# Minibinder variants against soluble cytochrome b562

The target was soluble cytochrome b562 from Methylococcaceae. Its binding site was mostly helical, combining a largely hydrophobic stretch near the N-terminus with a polar surface rich in arginine, lysine and glutamate.

Target sequence: MIVMNSFKNALVSLTMAATLFTASTSAFSKPVGEEAVKTAVESTIASLEQAVGMLEKGEDNAAVSKVIGTARQQQKEFRFEVTERQRQRAVNTMVKAQADLKSGNMQPAEQNLRESLASFKEMKAIYDKTH

The starting binder was a 70-residue minibinder with two helices: SDEIEIAIINEIFELIKMIGIAINNLIGNGEGNADDPDSEDDDLEDIEYTMQFAAKMLSEIQILISLLQQ

All structures and all shifts in binding described here came from computation, and none was checked by experiment. Each variant was made from, and compared with, the best design up to that point, called the baseline.

## L68P

L68P, near the end of the binder's second helix, was predicted to diminish binding severely. Leu68 had rested against target Lys8 and hydrogen-bonded to it through the backbone. Proline kept no stable contact, and the binder shifted, rearranging distant polar pairings. Proline lacks the amide hydrogen that a helix uses, so a disturbed backbone is a plausible cause. The baseline was retained.

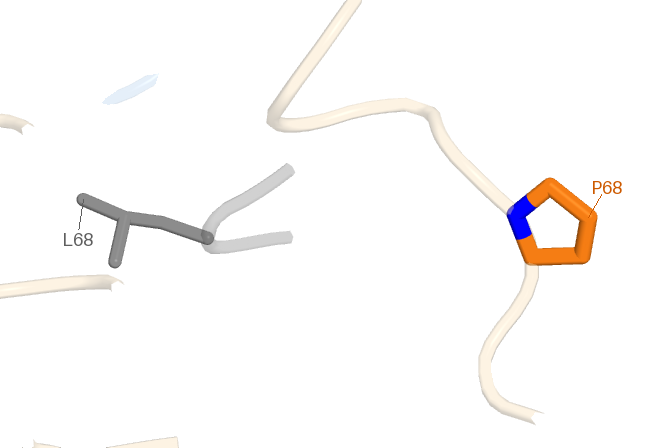
L68P, with the old binder overlaid on the new pose, the old side chain gray and the new orange; target residues, blue in other close-ups, are too distant to appear. The close-ups each come from a single predicted structure, whose polar contacts are dashed; a bond that most other predictions lack is treated as absent in the text.

## I65A

I65A was predicted to be harmless, though no improvement. In the second helix, Ile65 had packed against target Leu11 and Val12, whereas alanine only grazed Leu11 and Thr15. Binder Gln62 gained contact with target Thr15, which may have offset the smaller side chain. The change was not kept.

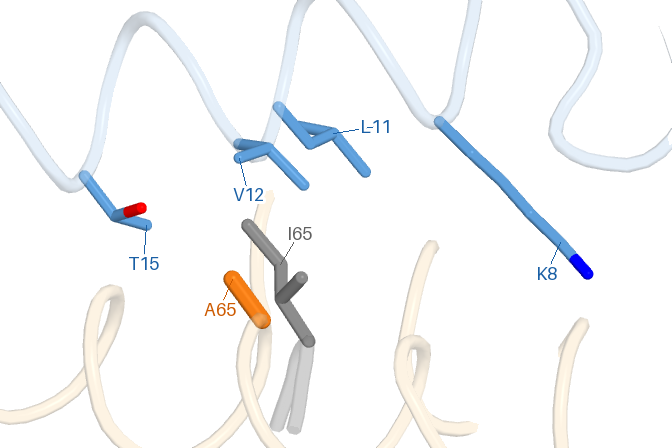
I65A beside target Lys8, Leu11, Val12 and Thr15.

## M18D and G30L

Predicted affinity rose with M18D and G30L together, and both entered the baseline. Met18, in the first helix, had lain against target Arg85, Gln88 and Arg89; aspartate instead formed salt bridges with those arginines. Binder position 30 had no lasting target contact as either glycine or leucine.

Elsewhere, binder Ala22 settled against target Gln88, while the binder lost hydrogen bonds from Asn25 to the target's Asn92 backbone and from Gly28 to Arg72, along with the salt bridge from its Glu60 to target Arg85. Placing an acid between arginines is the likeliest explanation for the gain, but neither change was tested alone.

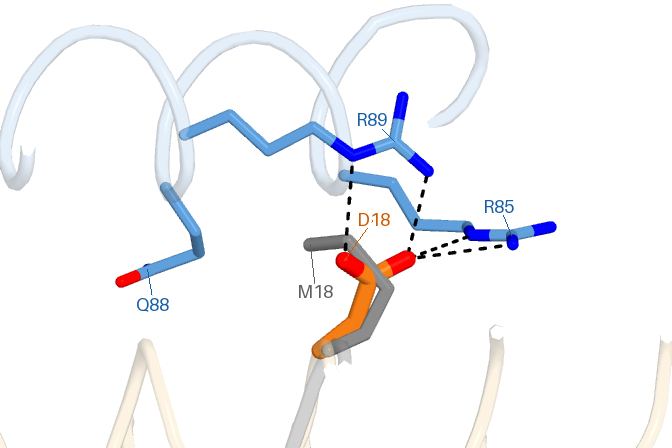
M18D with target Arg85, Gln88 and Arg89.

## K56Q

K56Q left predicted affinity about where it was. Lys56, in the second helix, had formed a salt bridge with Glu81 in a target loop, and glutamine found no steady partner. Binder Ile12 gained packing against target Leu11. Ion pairs compete with water, which may explain why this one seemed dispensable. The baseline kept lysine.

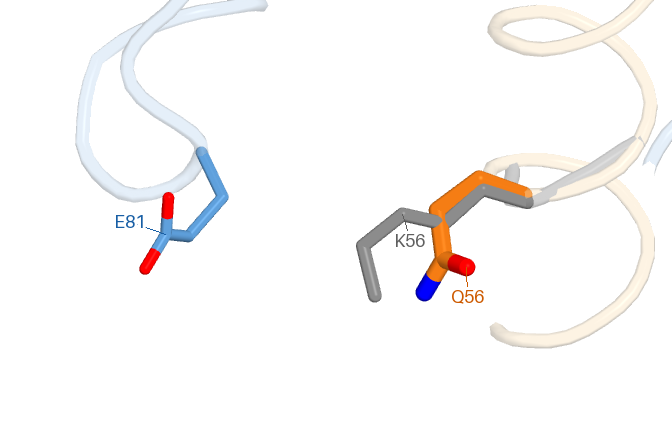
K56Q near target Glu81.

## D46K and L68E

The variant carrying D46K and L68E scored level with the baseline and was set aside. Asp46, in the second helix, had paired with target Lys76. Lysine still lay against that residue but paired with target Glu77, close to the like charge of Arg79. Glu68 gave up leucine's contacts with target Lys8.

The binder moved, and its Asp35, Asp38 and Asp42 formed salt bridges with target Lys102, Lys66 and Lys76, respectively. These may have balanced losses such as the hydrogen bond from binder Asn29 to target Arg72.

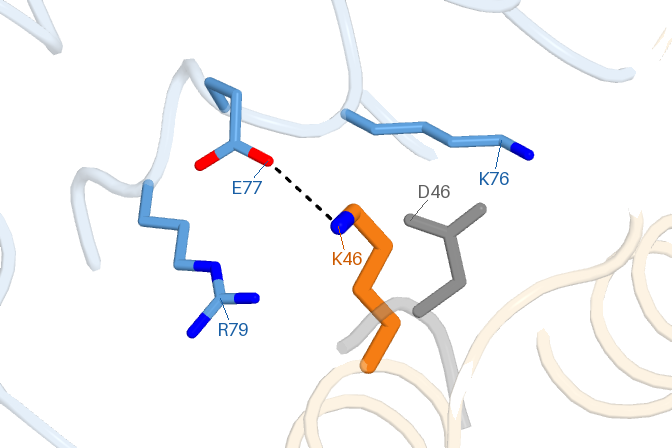
D46K among target Lys76, Glu77 and Arg79.

## N29D

N29D was predicted to boost binding and was carried forward. Toward the end of the first helix, Asn29 had hydrogen-bonded to target Arg72. Aspartate made salt bridges with both Arg72 and Lys76, although binder Ile61 lost its packing against target Thr15. The two side chains are nearly the same shape, so the gain probably came from presenting a negative charge to this basic patch.

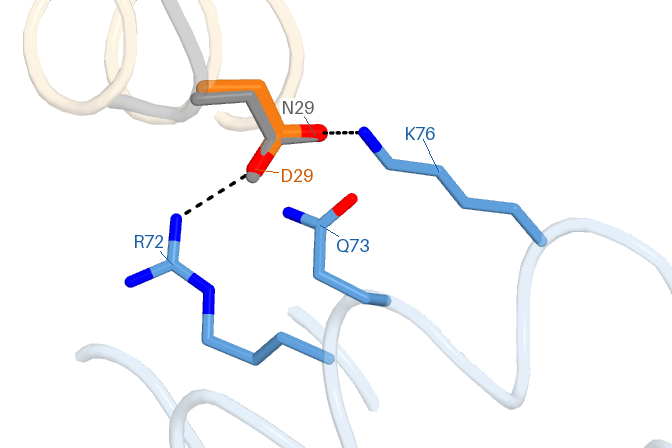
N29D facing target Arg72, Gln73 and Lys76.

## G28V

G28V was computed to be favorable, and it joined the baseline. Gly28, in the first helix, had only brushed target Arg72, whereas valine packed against target Val95. A small hydrophobic side chain presumably covered nonpolar surface that glycine could not reach. Removing a flexible glycine may also have steadied the backbone.

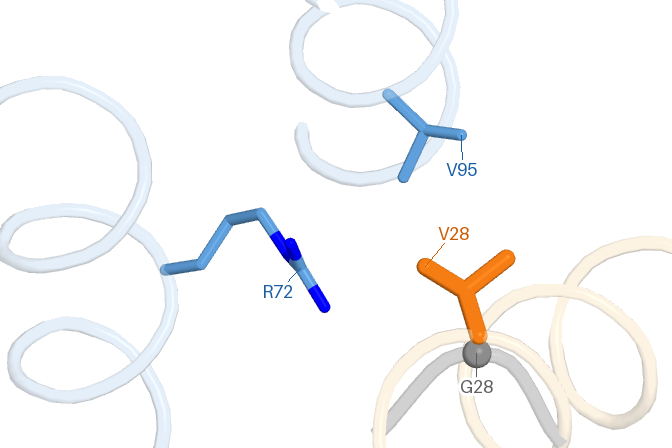
G28V with target Arg72 and Val95.

## F13V

F13V made no appreciable difference to predicted binding. The ring of Phe13, in the first helix, had leaned on target Phe7, a contact that the shorter valine did not maintain. Binder Met51 meanwhile picked up target Phe21. The aromatic contact was apparently either minor or compensated, and the baseline stood.

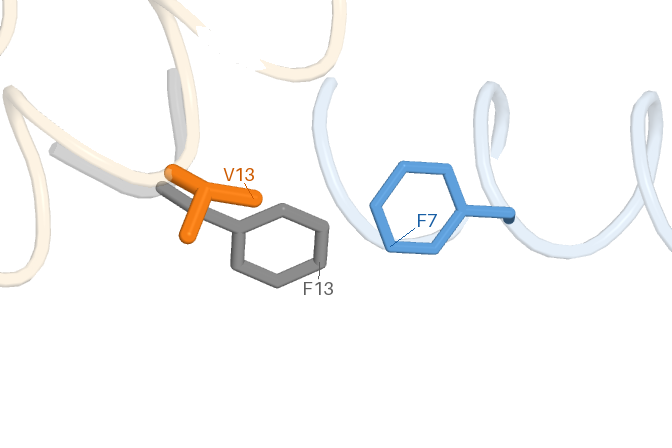
F13V next to target Phe7.

## Q69L

Predicted affinity held steady with Q69L, which was not adopted. Gln69, the binder's penultimate residue, had made only glancing contact with target Val12, and leucine made none that persisted. A salt bridge appeared between binder Glu45 and target Lys30 without evident benefit. The position was probably too peripheral for added hydrophobicity to matter.

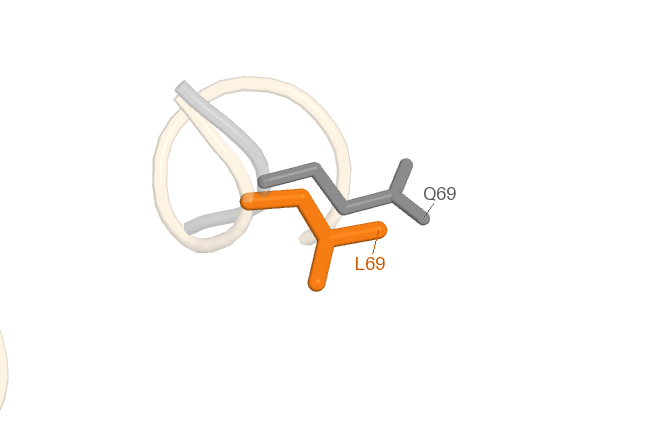
Q69L, with the old binder overlaid on the new pose and no target residue near enough to show.

## E48M

E48M was computed to be neutral. Glu48, in the second helix, had skimmed target Ala27 and Phe28, while methionine packed against Thr25 and Phe28. The pose shifted, taking binder Glu45 away from the like charge of target Glu77 and bringing binder Met51 against target Phe21. These contacts look useful and do not explain the lack of gain. Glutamate stayed.

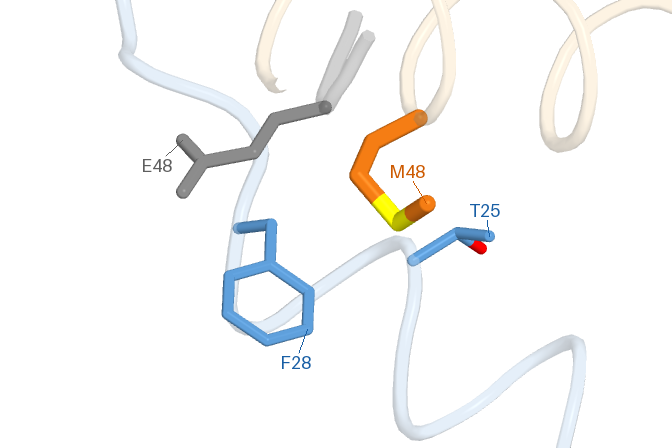
E48M alongside target Thr25 and Phe28.

## D18E and L68G

Predicted affinity fell when D18E was combined with L68G, so neither was kept. The longer Glu18 lay along target Arg85 and Arg89 but retained a salt bridge only to Arg89. Gly68 lost leucine's by now faint contact with target Lys8. The binder shifted, its Leu15 leaving target Arg85 and its Lys56 no longer packing against Glu81. A misplaced carboxylate, a helix end loosened by glycine, or both could have been responsible.

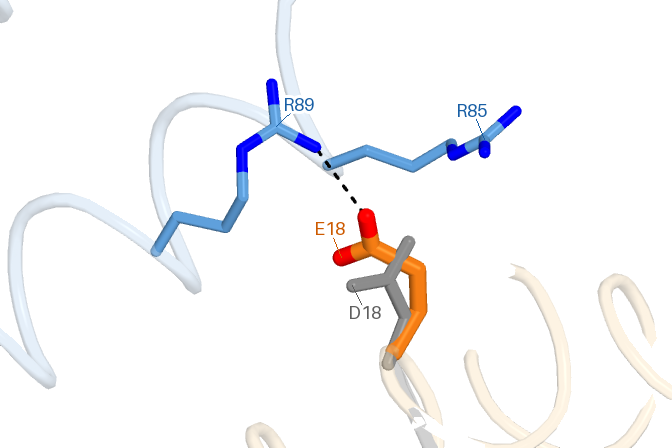
D18E with target Arg85 and Arg89, the old binder overlaid on the new pose.

## I12V

I12V scored about the same as the baseline, which remained in place. Ile12, in the first helix, had packed against target Leu11, and valine, one carbon smaller, scarcely reached it. Close packing at this spot seemed to contribute little.

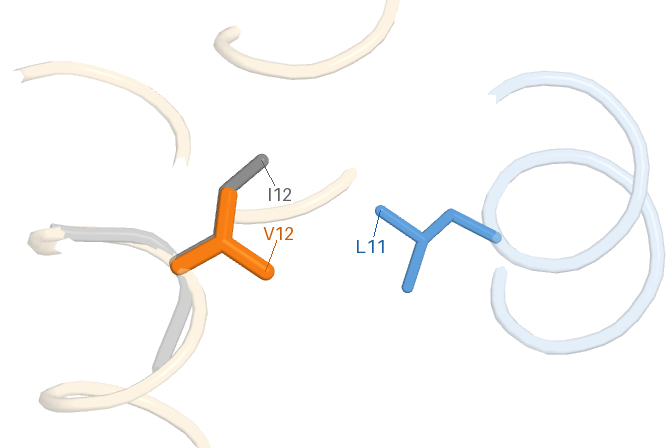
I12V beside target Leu11.

## D18Q and I65T

Together, D18Q and I65T were predicted to be harmful and were dropped. Neutral Gln18 touched target Arg85 but lost aspartate's salt bridges to Arg85 and Arg89, and binder Leu15 also came away from Arg85. Thr65 kept contact with target Leu11 while giving up Val12 and Thr15. Because alanine had been tolerated at position 65 on an earlier baseline, the lost charge is the stronger suspect, though this variant did not separate the two changes.

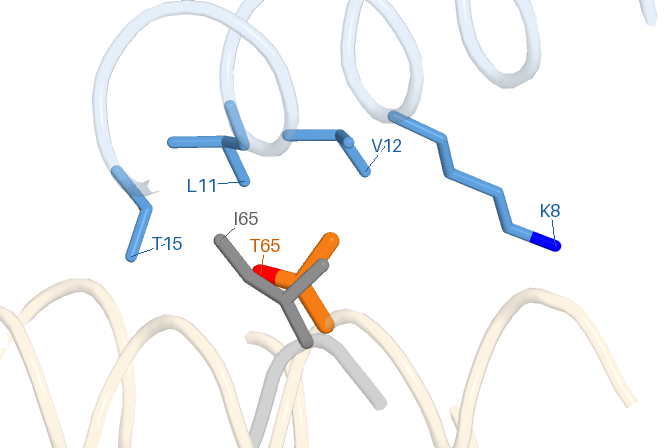
I65T with target Lys8, Leu11, Val12 and Thr15.

## D43N

D43N had essentially no effect on predicted binding and was not retained. Neither aspartate nor asparagine at this second-helix position engaged the target consistently, so removing the charge probably took little from the interface.

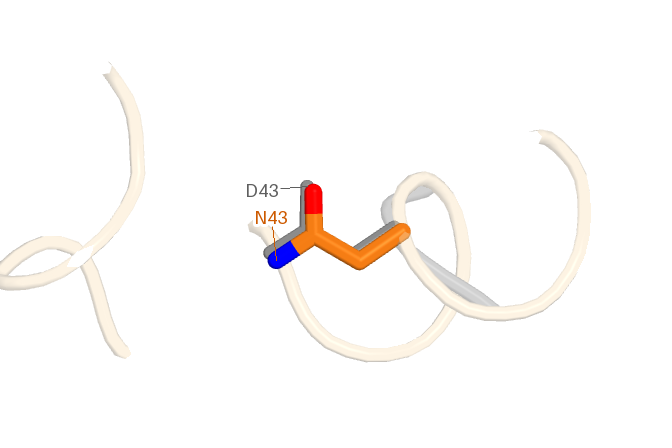
D43N, with no target residue close enough to be drawn.

## L15E

L15E was predicted to be neither helpful nor harmful. Leu15, in the first helix, had packed against target Arg85, and glutamate exchanged that contact for a salt bridge. Arg85 already paired with binder Glu11 and Asp18, so a further acid may have offered no more than the packing it replaced. Leucine remained in the baseline.

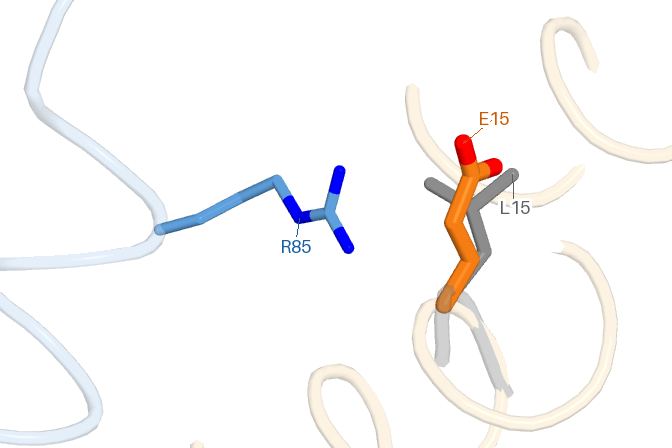
L15E next to target Arg85.

## L68Q

With L68Q, predicted affinity was essentially unchanged, and the baseline stood. Glutamine, like leucine, only grazed target Lys8, while binder Met51 and Leu58 gained contacts with target Phe21 and Leu14, respectively. Tolerance of glutamine, and earlier of glutamate in a paired change, suggests that suiting the helix mattered more here than being hydrophobic.

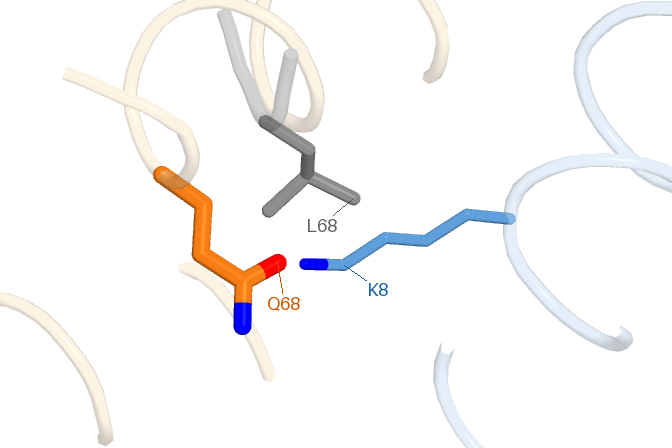
L68Q near target Lys8.

## K56Q on the later baseline

Repeated with Val28 and Asp29 in the binder, K56Q was again computed to be neutral and was not kept. Glutamine lost both the packing and the salt bridge with target Glu81, and this time binder Met51 gained contact with target Phe21. The same result on two baselines supports a minor role for that ion pair.

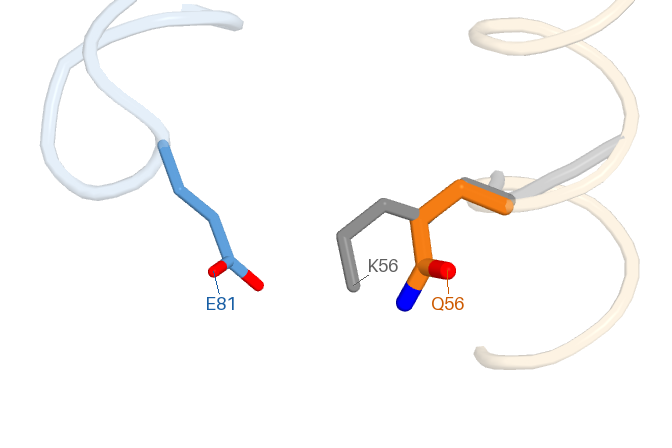
K56Q and target Glu81.

## K56H

K56H scored on a par with the baseline and did not replace it. Histidine stayed against target Glu81 but lacked lysine's salt bridge. Since histidine is mostly uncharged at neutral pH, this agreed with the glutamine variants in suggesting that position 56 did not need a positive charge.

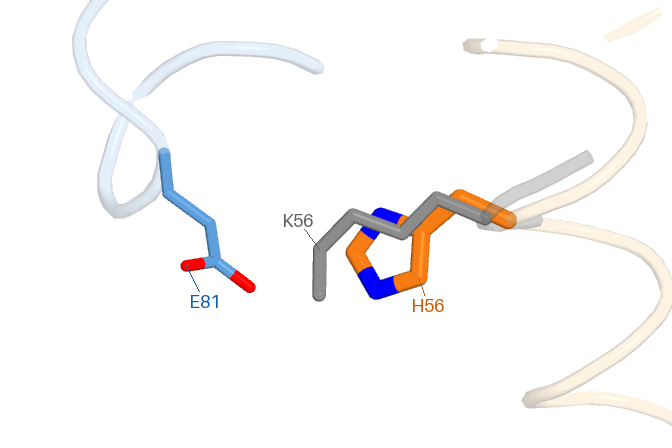
K56H beside target Glu81.

## The design with M18D, G28V, N29D and G30L

The best design overall carried M18D, G28V, N29D and G30L, all in the first helix. It scored far above the starting binder in predicted binding, and its interface was modelled with confidence.

Final sequence: SDEIEIAIINEIFELIKDIGIAINNLIVDLEGNADDPDSEDDDLEDIEYTMQFAAKMLSEIQILISLLQQ

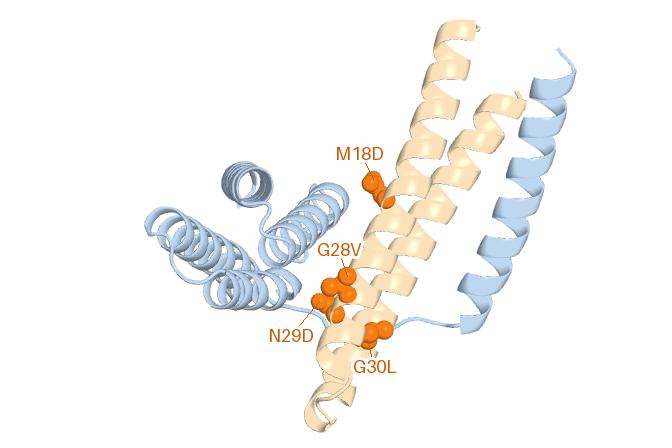
The whole final complex, with the target pale blue, the binder pale orange and the side chains that differ from the start as orange spheres.

## What this target wants from a binder

The predictions favored short acidic side chains facing the target's basic patches, with a small hydrophobic contact nearby. The clearest evidence was for binder Asp29 against target Arg72 and Lys76, and binder Val28 against target Val95, since each was introduced alone. Aspartate also appeared preferable at binder position 18, between target Arg85 and Arg89, although every comparison with methionine, glutamate or glutamine included a second change. Binder Leu30 arrived with Asp18, and its own contribution is unknown.

The modelled interface also rested on positions that were never varied. Binder Ile21 and Asn25 met target Gln88 and Asn92, and the rings of binder Tyr49 and Phe53 lay around target Glu84.

The predictions were largely indifferent to trimming binder positions 12, 13 or 65 individually, removing the charge at 43 or 56, adding an acid at 15, or adding hydrophobicity at 48 or 69. A new contact alone therefore did not ensure better predicted binding. They weighed most heavily against proline at binder position 68 and, less certainly because the changes were paired, against glycine there and against lengthening or neutralizing Asp18.